Design review of an antibody Fv against Acidithiobacillus FliJ

The Fv covered a largely helical surface of the flagellar protein FliJ from Acidithiobacillus, where histidines and acidic residues alternated with exposed aliphatic side chains.

Target: MRPETLKLLQAVATRKVQITAQQAAEQQRRLQQATAHEVLFLQHAAKLEVRTRQWLDQDSGCPTHLLLGAQHFHKAMHTALDLQHSTILHLQETQAIAAATAGAAQRLQRQIMHLFTQQQQGEASTQRQQEQRLNDNLCTRPRVTQQ

Starting design: VH: QVQLTESGPGLVAPSQSLSITCTVSGFSLTSNEVHWVRQPPGKGLEWLVVIYRYGSTFYNSALKSRLSISKDNSKSQVFLKMNSLQTDDTAMYYCARLNGSEYWGQGTTLTVSS VL: DIELTQSPATLSVTPGDSVSLSCRASQSVNNALHWYQQKSHESPRLLIKYASVLESGIPSRFSGSGSGTDFTLSINSVETEDFGMYFCQQDGNFIHTFGGGTKLEIK

Predicted starting complex, target first:
């Protein structure tokens, strides 16, 4: 392979590793953030459910408008939880895809670096053989002038 | 292991209502959503509705005024109701678990005919 | 609702041919586009999820590509068991949509 082509392949592979690593880190961050938000939301929802039950159990009775308001709030809370869970499922798949893409880019970069190392080792071996042949020619130079 | 089974009336007259039940096993309705999808004979798939684990519902916009969905978590049953049936509602009706791991019931045929 | 337009409606091929099926969305669904196969008298079967991820157990001759609004399902060297209907489906929002389908049939 021509040296300029191999150098171009190395530059392209390195850039792809950088881009895919940034994408994977961003997807990991989004997933972590969404998961943390779900945990906090569940904790808040649990506290509100306890408070709502306490209001509904008071001795003075519960006015109809408060009961309907609690039902609407409860439904809105469950909708938010369902939507958050659906979002997390999509983020899990997107993060897995980004991680796999970054891994593939890294594997390709290693293959290209191995080719680069082989080419340099080949050139060093060829240079040693040329130097050995030159030294051998000097040693085996004919002694015709004796004679 | 995961199974969804639809049951319904088979034949219904126009202008009447459809009620069909999806009974699930091998998973819990408190942790999973269920979808309904229909397929008219010789035609493509049409998504109808989803019910999520906490009870949130989303409907096909064209059919929203005629559809309702509910569930009973303890009986592992999901209920689909469709009002004002017409002959073009004749189809195979499937319940399914979608998104990621997917499972489909065998379907139940509804024929709307006078 | 997001419309999915599949083309062609019917594709007649000989086993061994390679084919591509198109799905176009009326607005971006990012990568939330999935492909299903349905054979006669069977429930649909998921082939490709998230535009390009092959579902477990699906032969490697199937592949998917695309993002946003234009998506392609490719079958490299069609086999006799591949004939049937193919549907794209989106869940980029909470209202799902199926495409009209492409029938893959023997020439």
């Amino acid at each position: 392979m021509r040296p300029e082509t191999l150098k171009l392949l190395q530059a392209v592979a390195t850039r792809k590793v950088q881009i895919t690593a940034q994408q994977a880190a961003e997807q990991q961050r989004r997933l972590q953030q969404a998961t943390a938000h779900e945990v906090l939301f569940l904790q808040h929802a649990a506290k509100l459910e306890v408070r709502t039950r306490q209001w509904l159990d008071q001795d003075s009775g519960c006015p109809t408008h408060l009961l309907l308001g609690a039902q609407h709030f409860h439904k809105a809370m469950h909708t938010a939880l369902d939507l958050q869970h659906s979002t997390i499922l999509h983020l899990q798949e997107t993060q897995a895809i980004a991680a796999a893409t970054a891994g593939a880019a890294q594997r390709l970069q290693r293959q290209i670096m191995h080719l680069f190392t082989q080419q340099q080792q080949g050139e060093a071996s060829t240079q040693r053989q040329q130097e050995q042949r030159l030294n051998d020619n000097l040693c085996t130079r004919p002694r015709v002038t004796q004679q | 292991q995961v199974q969804l089974t639809e049951s319904g009336p088979g034949l219904v007259a126009p202008s009447q209502s459809l009620s069909i039940t999806c009974t699930v096993s091998g998973f819990s309705l408190t942790s999973n959503e269920v979808h309904w999808v229909r397929q008219p004979p010789g035609k493509g798939l049409e998504w109808l509705v989803v019910i999520y684990r906490y009870g949130s519902t989303f409907y096909n916009s064209a059919l929203k005024s005629r559809l309702s969905i509910s569930k009973d978590n303890s009986k592992s049953q999901v209920f689909l109701k469709m009002n004002s049936l017409q002959t073009d509602d004749t189809a195979m009706y499937y319940c399914a678990r979608l998104n990621g791991s997917e499972y489909w019931g065998q379907g139940t045929t509804l024929t709307v005919s006078s | 609702d997001i419309e999915l337009t599949q083309s062609p409606a019917t594709l007649s091929v000989t086993p061994g041919d390679s084919v591509s099926l198109s799905c176009r969305a009326s607005q971006s669904v990012n990568n939330a586009l999935h492909w299903y196969q349905q054979k006669s008298h069977e429930s649909p079967r998921l082939l490709i999820k998230y535009a390009s991820v092959l579902e477990s157990g699906i032969p490697s001759r199937f592949s998917g590509s695309g993002s946003g609004t234009d998506f392609t399902l490719s079958i490299n060297s069609v086999e006799t068991e591949d004939f049937g209907m193919y549907f794209c489906q989106q869940d980029g929002n909470f209202i799902h949509t199926f495409g009209g389908g492409t029938k893959l049939e023997i020439k």

All structures and outcomes here were computed with a structural model, so the effects are plausible but have not been measured. Residues are numbered sequentially along each chain, without an antibody numbering scheme.

At the start, heavy-chain CDR-H2 gathered around target Asp82, reaching from His78 to His85. Light-chain CDR-L2 lay farther along the helix, at target His90, Glu93 and Ile97. Each mutant was made from, and compared with, the running best, initially the starting design.

Mutant 1. Heavy-chain Y52M and R53Y with light-chain Y50F ranked far lower. The mutations removed a ring beside target Asp82, the arginine paired with target Glu38, and the hydroxyl available for hydrogen bonding to target His90. The model could not place this mutant reliably, so which loss mattered remained unknown.

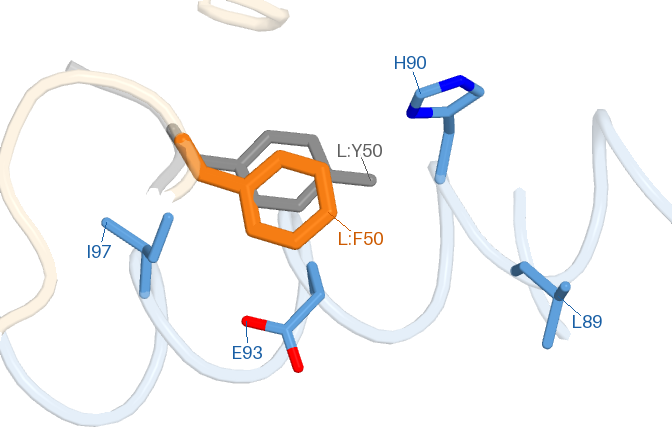
Light-chain Y50F, overlaid on the earlier pose near target His90, Glu93 and Ile97, with the old side chain gray, the new one orange and target residues blue. Throughout, dashed lines are the polar contacts of just the one model drawn; the text goes by what most predictions agree on, which may be fewer bonds.

Mutant 2. Heavy-chain N99R alone ranked higher and became the running best. The asparagine in CDR-H3 had made no consistent contact, whereas arginine hydrogen-bonded to both the side chain and backbone of target Ser86. Its length and several donor groups probably let the loop reach the helix midway between the CDR-H2 and CDR-L2 patches.

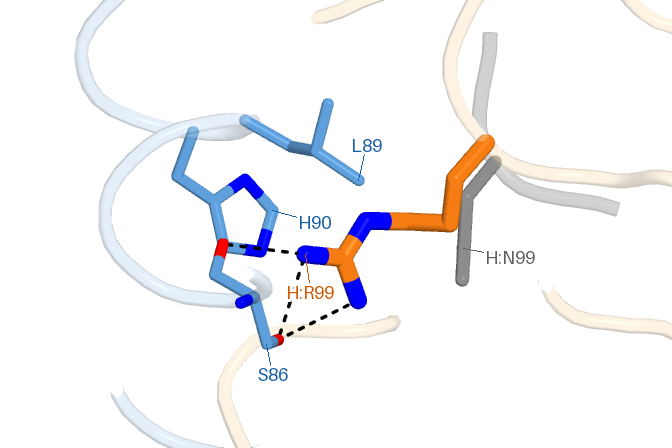
Heavy-chain N99R beside target Ser86, Leu89 and His90.

Mutant 3. Combining heavy-chain R53H and Y54F with light-chain V53A lowered the ranking sharply. Heavy-chain Arg53 had hydrogen-bonded to target His85, heavy-chain Tyr54 had rested against target His78, Leu81 and Asp82, and light-chain Val53 had covered target Ile97. Each replacement was smaller, but with no dependable pose the cause could not be traced.

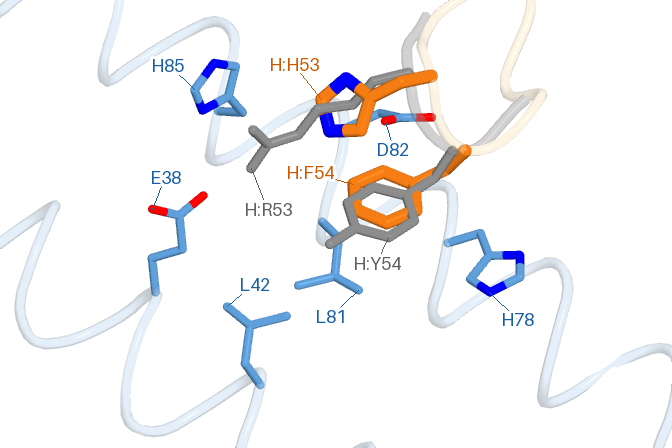
Heavy-chain Y54F and R53H, overlaid on the earlier pose near target His78, Asp82 and His85.

Mutant 4. Heavy-chain R53W and F58Y with light-chain Y50K and F94L ranked far below the running best. The mutations altered the partner of target His85, both phenylalanines against target Leu83, and the tyrosine spanning target His90 to Ile97. Disturbing both ends of the site may have been too much, though the uncertain placement left no new contacts to examine.

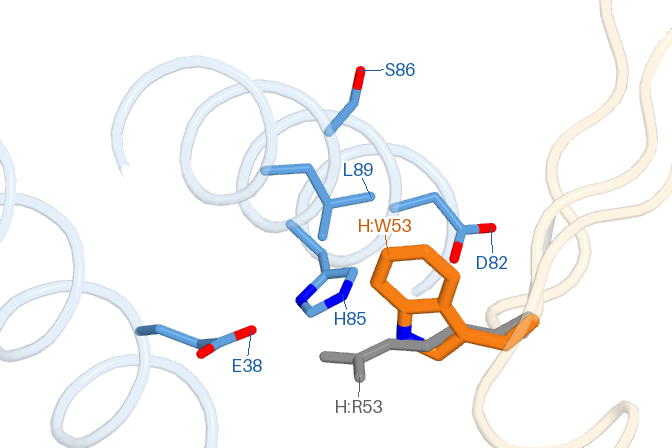
Heavy-chain R53W, overlaid on the earlier pose near target Glu38, Asp82 and His85.

Mutant 5. Heavy-chain Y54R and G100Q with light-chain N30E ranked higher, and all three were carried forward. Heavy-chain Arg54 kept the tyrosine's contacts with target His78, Leu81 and Asp82 and added a hydrogen bond to His78, a combination suited to its long stem and polar tip. Heavy-chain Gln100 lay against target Leu89, where glycine had only grazed Glu93. Light-chain Glu30 just reached target Arg30, and heavy-chain Ser56 made further contact with target Thr79. No single mutation could be credited.

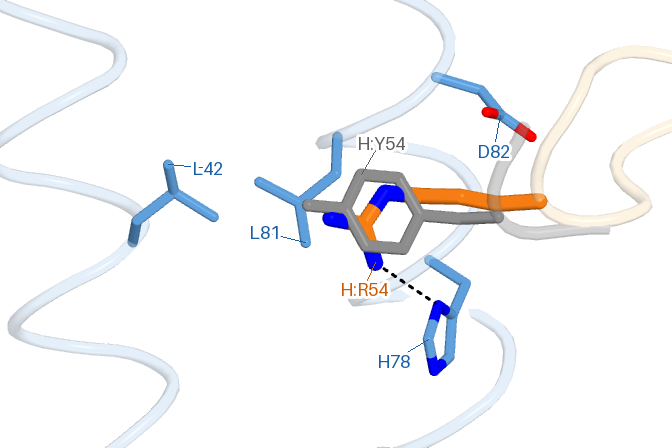
Heavy-chain Y54R beside target His78, Leu81 and Asp82.

Mutant 6. The ranking fell steeply with heavy-chain R53S, R54V and R99H plus light-chain V53K. The Fv adopted another pose, in which heavy-chain Ser53 hydrogen-bonded to target Glu49 and light-chain Lys53 to the backbone of target Asp57. Heavy-chain Val54 retained only target His78, and heavy-chain His99 lost Ser86. The new bonds apparently did not replace the original anchors.

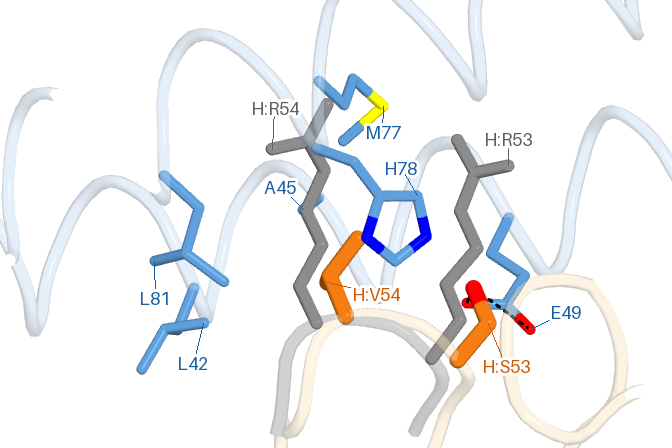
Heavy-chain R54V and R53S near target Glu49 and His78, with the old binder overlaid on the new pose.

Mutant 7. Heavy-chain S56E and F58L with light-chain E30R and N31D ranked much lower. No credible pose emerged. Heavy-chain Ser56 had hydrogen-bonded to target Thr79 and Asp82, so glutamate would have brought bulk and like charge next to that aspartate. This was a plausible cause, although the ring against target Leu83 and two peripheral light-chain residues also changed.

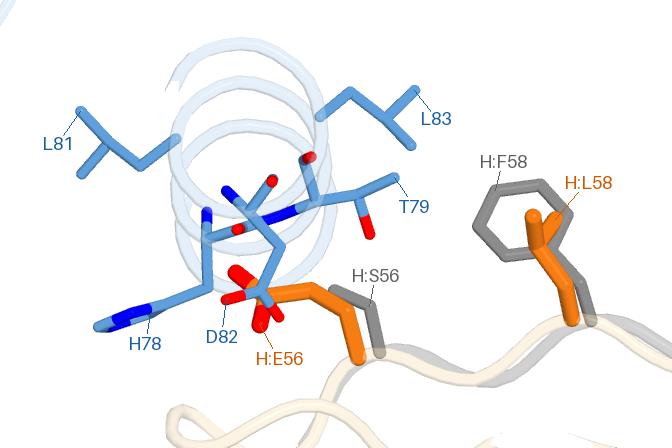
Heavy-chain S56E and F58L, overlaid on the earlier pose near target Thr79, Asp82 and Leu83.

Mutant 8. Light-chain V53L left the ranking about level and was not kept. Leucine covered target Ile97 as valine had, suggesting that either aliphatic side chain suited this hydrophobic spot. Added contacts from heavy-chain Arg99 and light-chain Asp91 to target His90 brought no clear advantage.

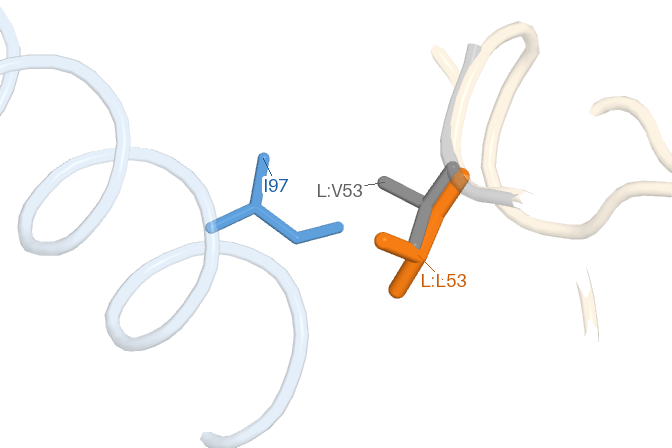
Light-chain V53L beside target Ile97.

Mutant 9. Heavy-chain Y52W and F58L with light-chain Y50R and F94Y ranked about the same, so the running best stood. Heavy-chain Trp52 extended from target Asp82 to Leu83, which heavy-chain Leu58 no longer reached. Light-chain Arg50 gave up target Thr94 but formed a hydrogen bond to His90 and a salt bridge with Glu93. Light-chain Tyr94 hydrogen-bonded to target Thr87, and light-chain Glu30 paired with target Arg30. Gains and losses may have cancelled.

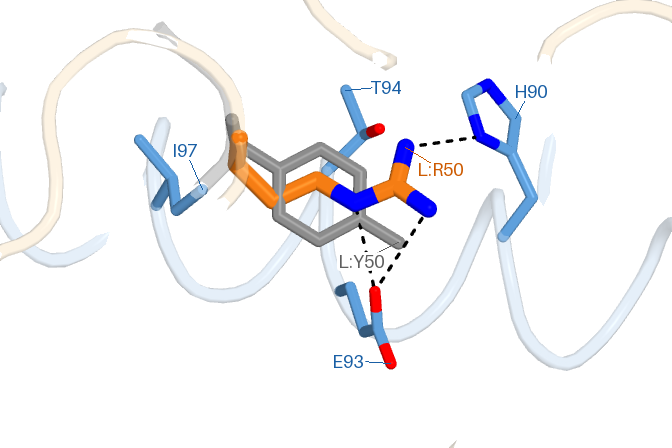
Light-chain Y50R beside target His90, Glu93, Thr94 and Ile97.

Mutant 10. A far lower ranking followed heavy-chain Y52F, G55Q and S56N with light-chain F94D. Heavy-chain Asn56 still hydrogen-bonded to target Thr79 and Asp82, but its backbone bond to Asp82 was gone. Light-chain Asp94 scarcely reached target Leu83, a nonpolar side chain poorly matched to a carboxylate. Either change could have contributed, while heavy-chain Phe52 and Gln55 kept their predecessors' contacts.

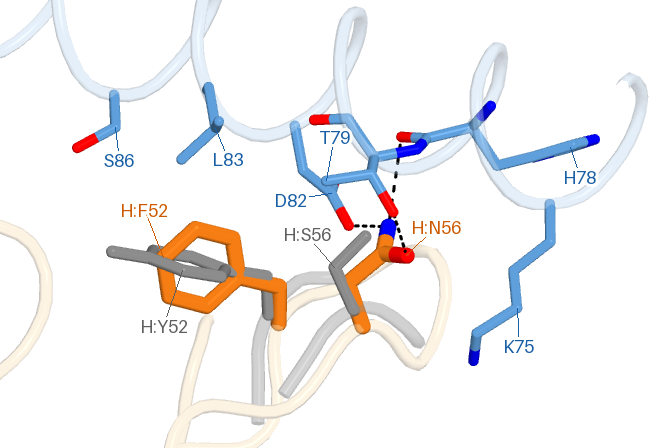
Heavy-chain S56N and Y52F beside target His78, Thr79 and Asp82.

Mutant 11. Heavy-chain Y52F, S56H and R99D with light-chain K49N also ranked far lower. The model found no trustworthy placement. Histidine may have crowded target Thr79 and Asp82, and aspartate lacked the reach and donors that heavy-chain Arg99 had offered target Ser86. Light-chain Lys49, in the framework, had by then been only a marginal partner of target Glu93.

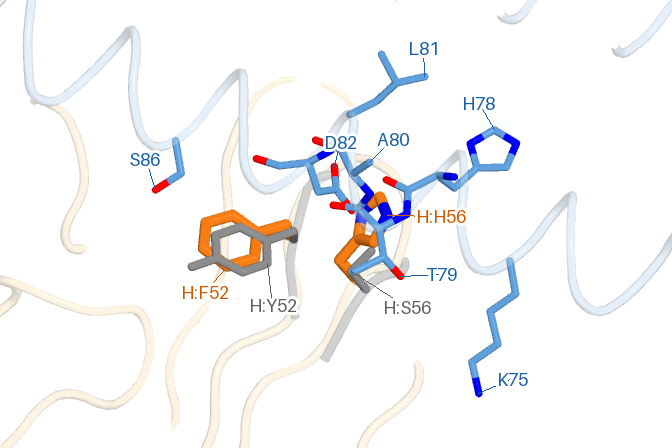
Heavy-chain S56H and Y52F, overlaid on the earlier pose near target Thr79 and Asp82.

Mutant 12. With heavy-chain R53L, S56H and Q100F, the design ranked far beneath the running best. The residues facing target His85 and Leu89 had become hydrophobic, but the pose was too uncertain to show how they fitted. The mutation shared with mutant 11, heavy-chain S56H, again pointed to crowding near target Asp82, without proving it.

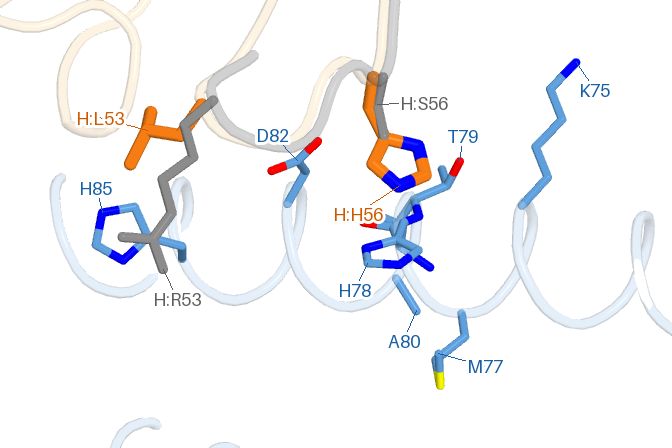
Heavy-chain S56H and R53L, overlaid on the earlier pose near target Thr79, Asp82 and His85.

Mutant 13. Heavy-chain S56Q by itself ranked far lower. This isolated the position: replacing serine was enough to leave the Fv without a reliable pose. Glutamine is uncharged and can form hydrogen bonds, so size was the likely problem where the loop closely approached target Thr79 and Asp82.

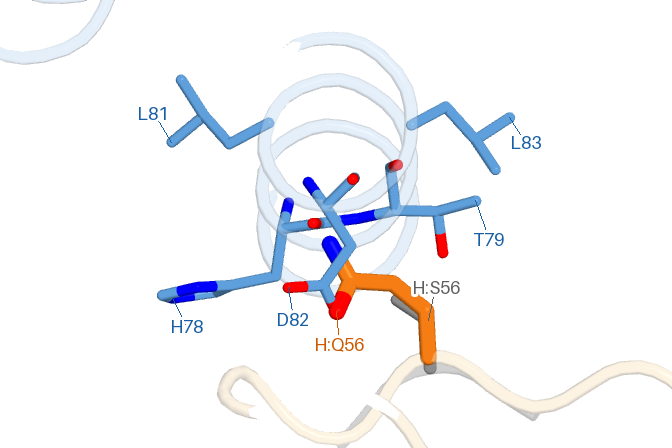
Heavy-chain S56Q, overlaid on the earlier pose near target Thr79 and Asp82.

Mutant 14. Heavy-chain Y52F, S56G and S101D with light-chain F94M ranked roughly level and were not adopted. Heavy-chain Gly56 lost the serine's side-chain bonds but kept the backbone bond to target Asp82, and heavy-chain Gly55 added another. Heavy-chain Phe52 and Phe58 reached target Ser86 and Thr79, respectively, while heavy-chain Asp101 made no lasting contact. Light-chain Met94 still covered target Leu83, and light-chain Glu30 paired with target Arg30. Smallness at heavy-chain position 56 therefore seemed more important than the hydroxyl.

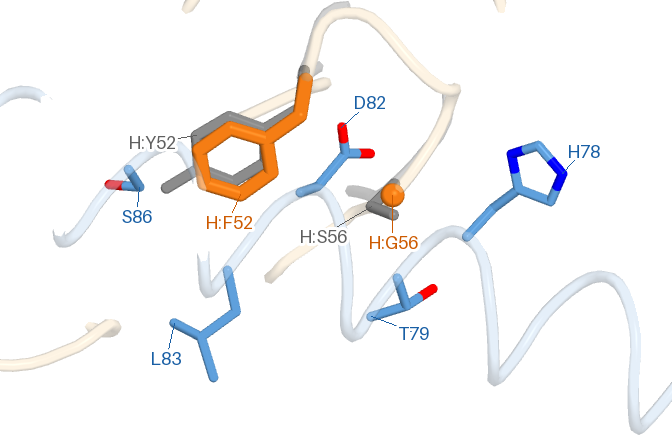
Heavy-chain S56G and Y52F beside target Thr79, Asp82 and Ser86.

Mutant 15. Heavy-chain S31D, Y52F and R53L with light-chain N31R ranked higher and became the running best. Heavy-chain Leu53 stayed against target His85 without the arginine's hydrogen bond, heavy-chain Phe52 stayed against Asp82, and heavy-chain Asp31 had no regular partner. Light-chain Arg31 reached target Ile97, where asparagine had only brushed His90 and Thr94. Heavy-chain Arg99 settled against target Leu89 and His90, and light-chain Asp91 gained a backbone bond to His90. These gains may have outweighed contacts lost at target Thr79 and Thr94, though no mutation was isolated.

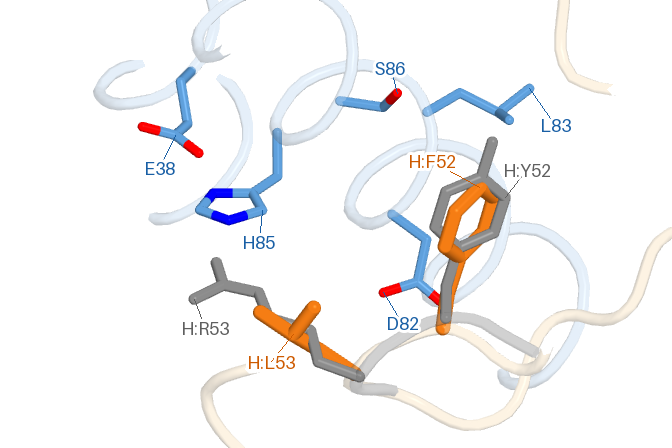
Heavy-chain R53L and Y52F beside target Asp82 and His85.

Mutant 16. Heavy-chain L53I, R54H, F58M and R99K together ranked lower. Heavy-chain Ile53 and Met58 preserved the contacts with target His85 and Leu83, but the shorter heavy-chain His54 lost target His78 and Leu81. Heavy-chain Lys99 still bonded to target Ser86 yet no longer lay against Leu89 or His90, and light-chain Asp91 also lost His90. New contacts at target Leu83, Ser86 and Thr94 did not compensate, suggesting that the arginines supplied useful surface as well as charge.

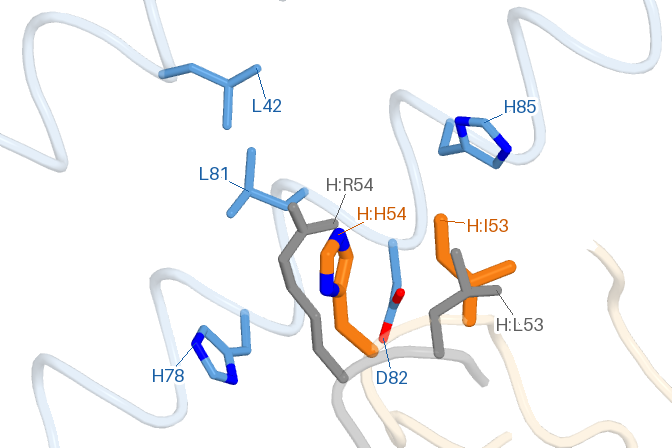
Heavy-chain R54H and L53I beside target His78, Leu81, Asp82 and His85.

Mutant 17. The single mutation heavy-chain F52V lowered the ranking. Valine still touched target Asp82, but heavy-chain Ser56 lost its packing against target Thr79, and heavy-chain Arg99 lost both target His90 and its bond to the Ser86 backbone. The aromatic ring had probably helped to seat the neighboring loops.

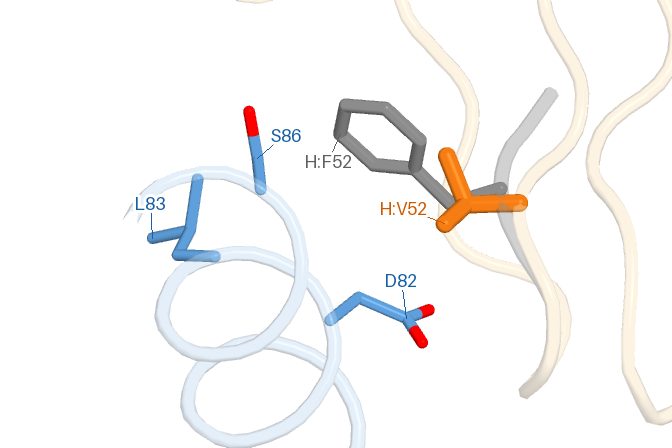
Heavy-chain F52V beside target Asp82, Leu83 and Ser86.

The best design overall was mutant 15, which ranked far higher than the start and had a confidently predicted interface. It carried heavy-chain S31D, Y52F, R53L, Y54R, N99R and G100Q, with light-chain N30E and N31R.

Final design: VH: QVQLTESGPGLVAPSQSLSITCTVSGFSLTDNEVHWVRQPPGKGLEWLVVIFLRGSTFYNSALKSRLSISKDNSKSQVFLKMNSLQTDDTAMYYCARLRQSEYWGQGTTLTVSS VL: DIELTQSPATLSVTPGDSVSLSCRASQSVERALHWYQQKSHESPRLLIKYASVLESGIPSRFSGSGSGTDFTLSINSVETEDFGMYFCQQDGNFIHTFGGGTKLEIK

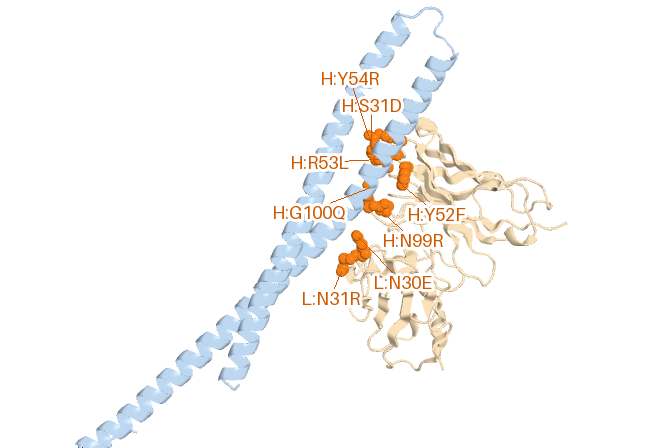
The final complex, with the target pale blue, the binder pale orange and side chains that differ from the start as orange spheres.

The predictions favored a binder that followed the target helix from His78 to Ile97. Around target Asp82, they favored a small residue at heavy-chain position 56, serine or possibly glycine, with its backbone hydrogen bond intact, and an aromatic ring at position 52. Heavy-chain arginines suited position 54, across target His78 and Leu81, and position 99, at target Ser86, Leu89 and His90. Leucine sufficed at heavy-chain position 53, against target His85.

Target Leu83 was covered by hydrophobic residues at heavy-chain position 58 and light-chain position 94. Target Ile97 accepted valine or leucine at light-chain position 53, and His90 and Glu93 accepted tyrosine or, among other mutations, arginine at light-chain position 50. The predictions argued most clearly against enlarging heavy-chain Ser56 or shrinking heavy-chain Phe52 to valine, and more tentatively against shortening heavy-chain Arg54 and Arg99 or placing an acid beside target Leu83.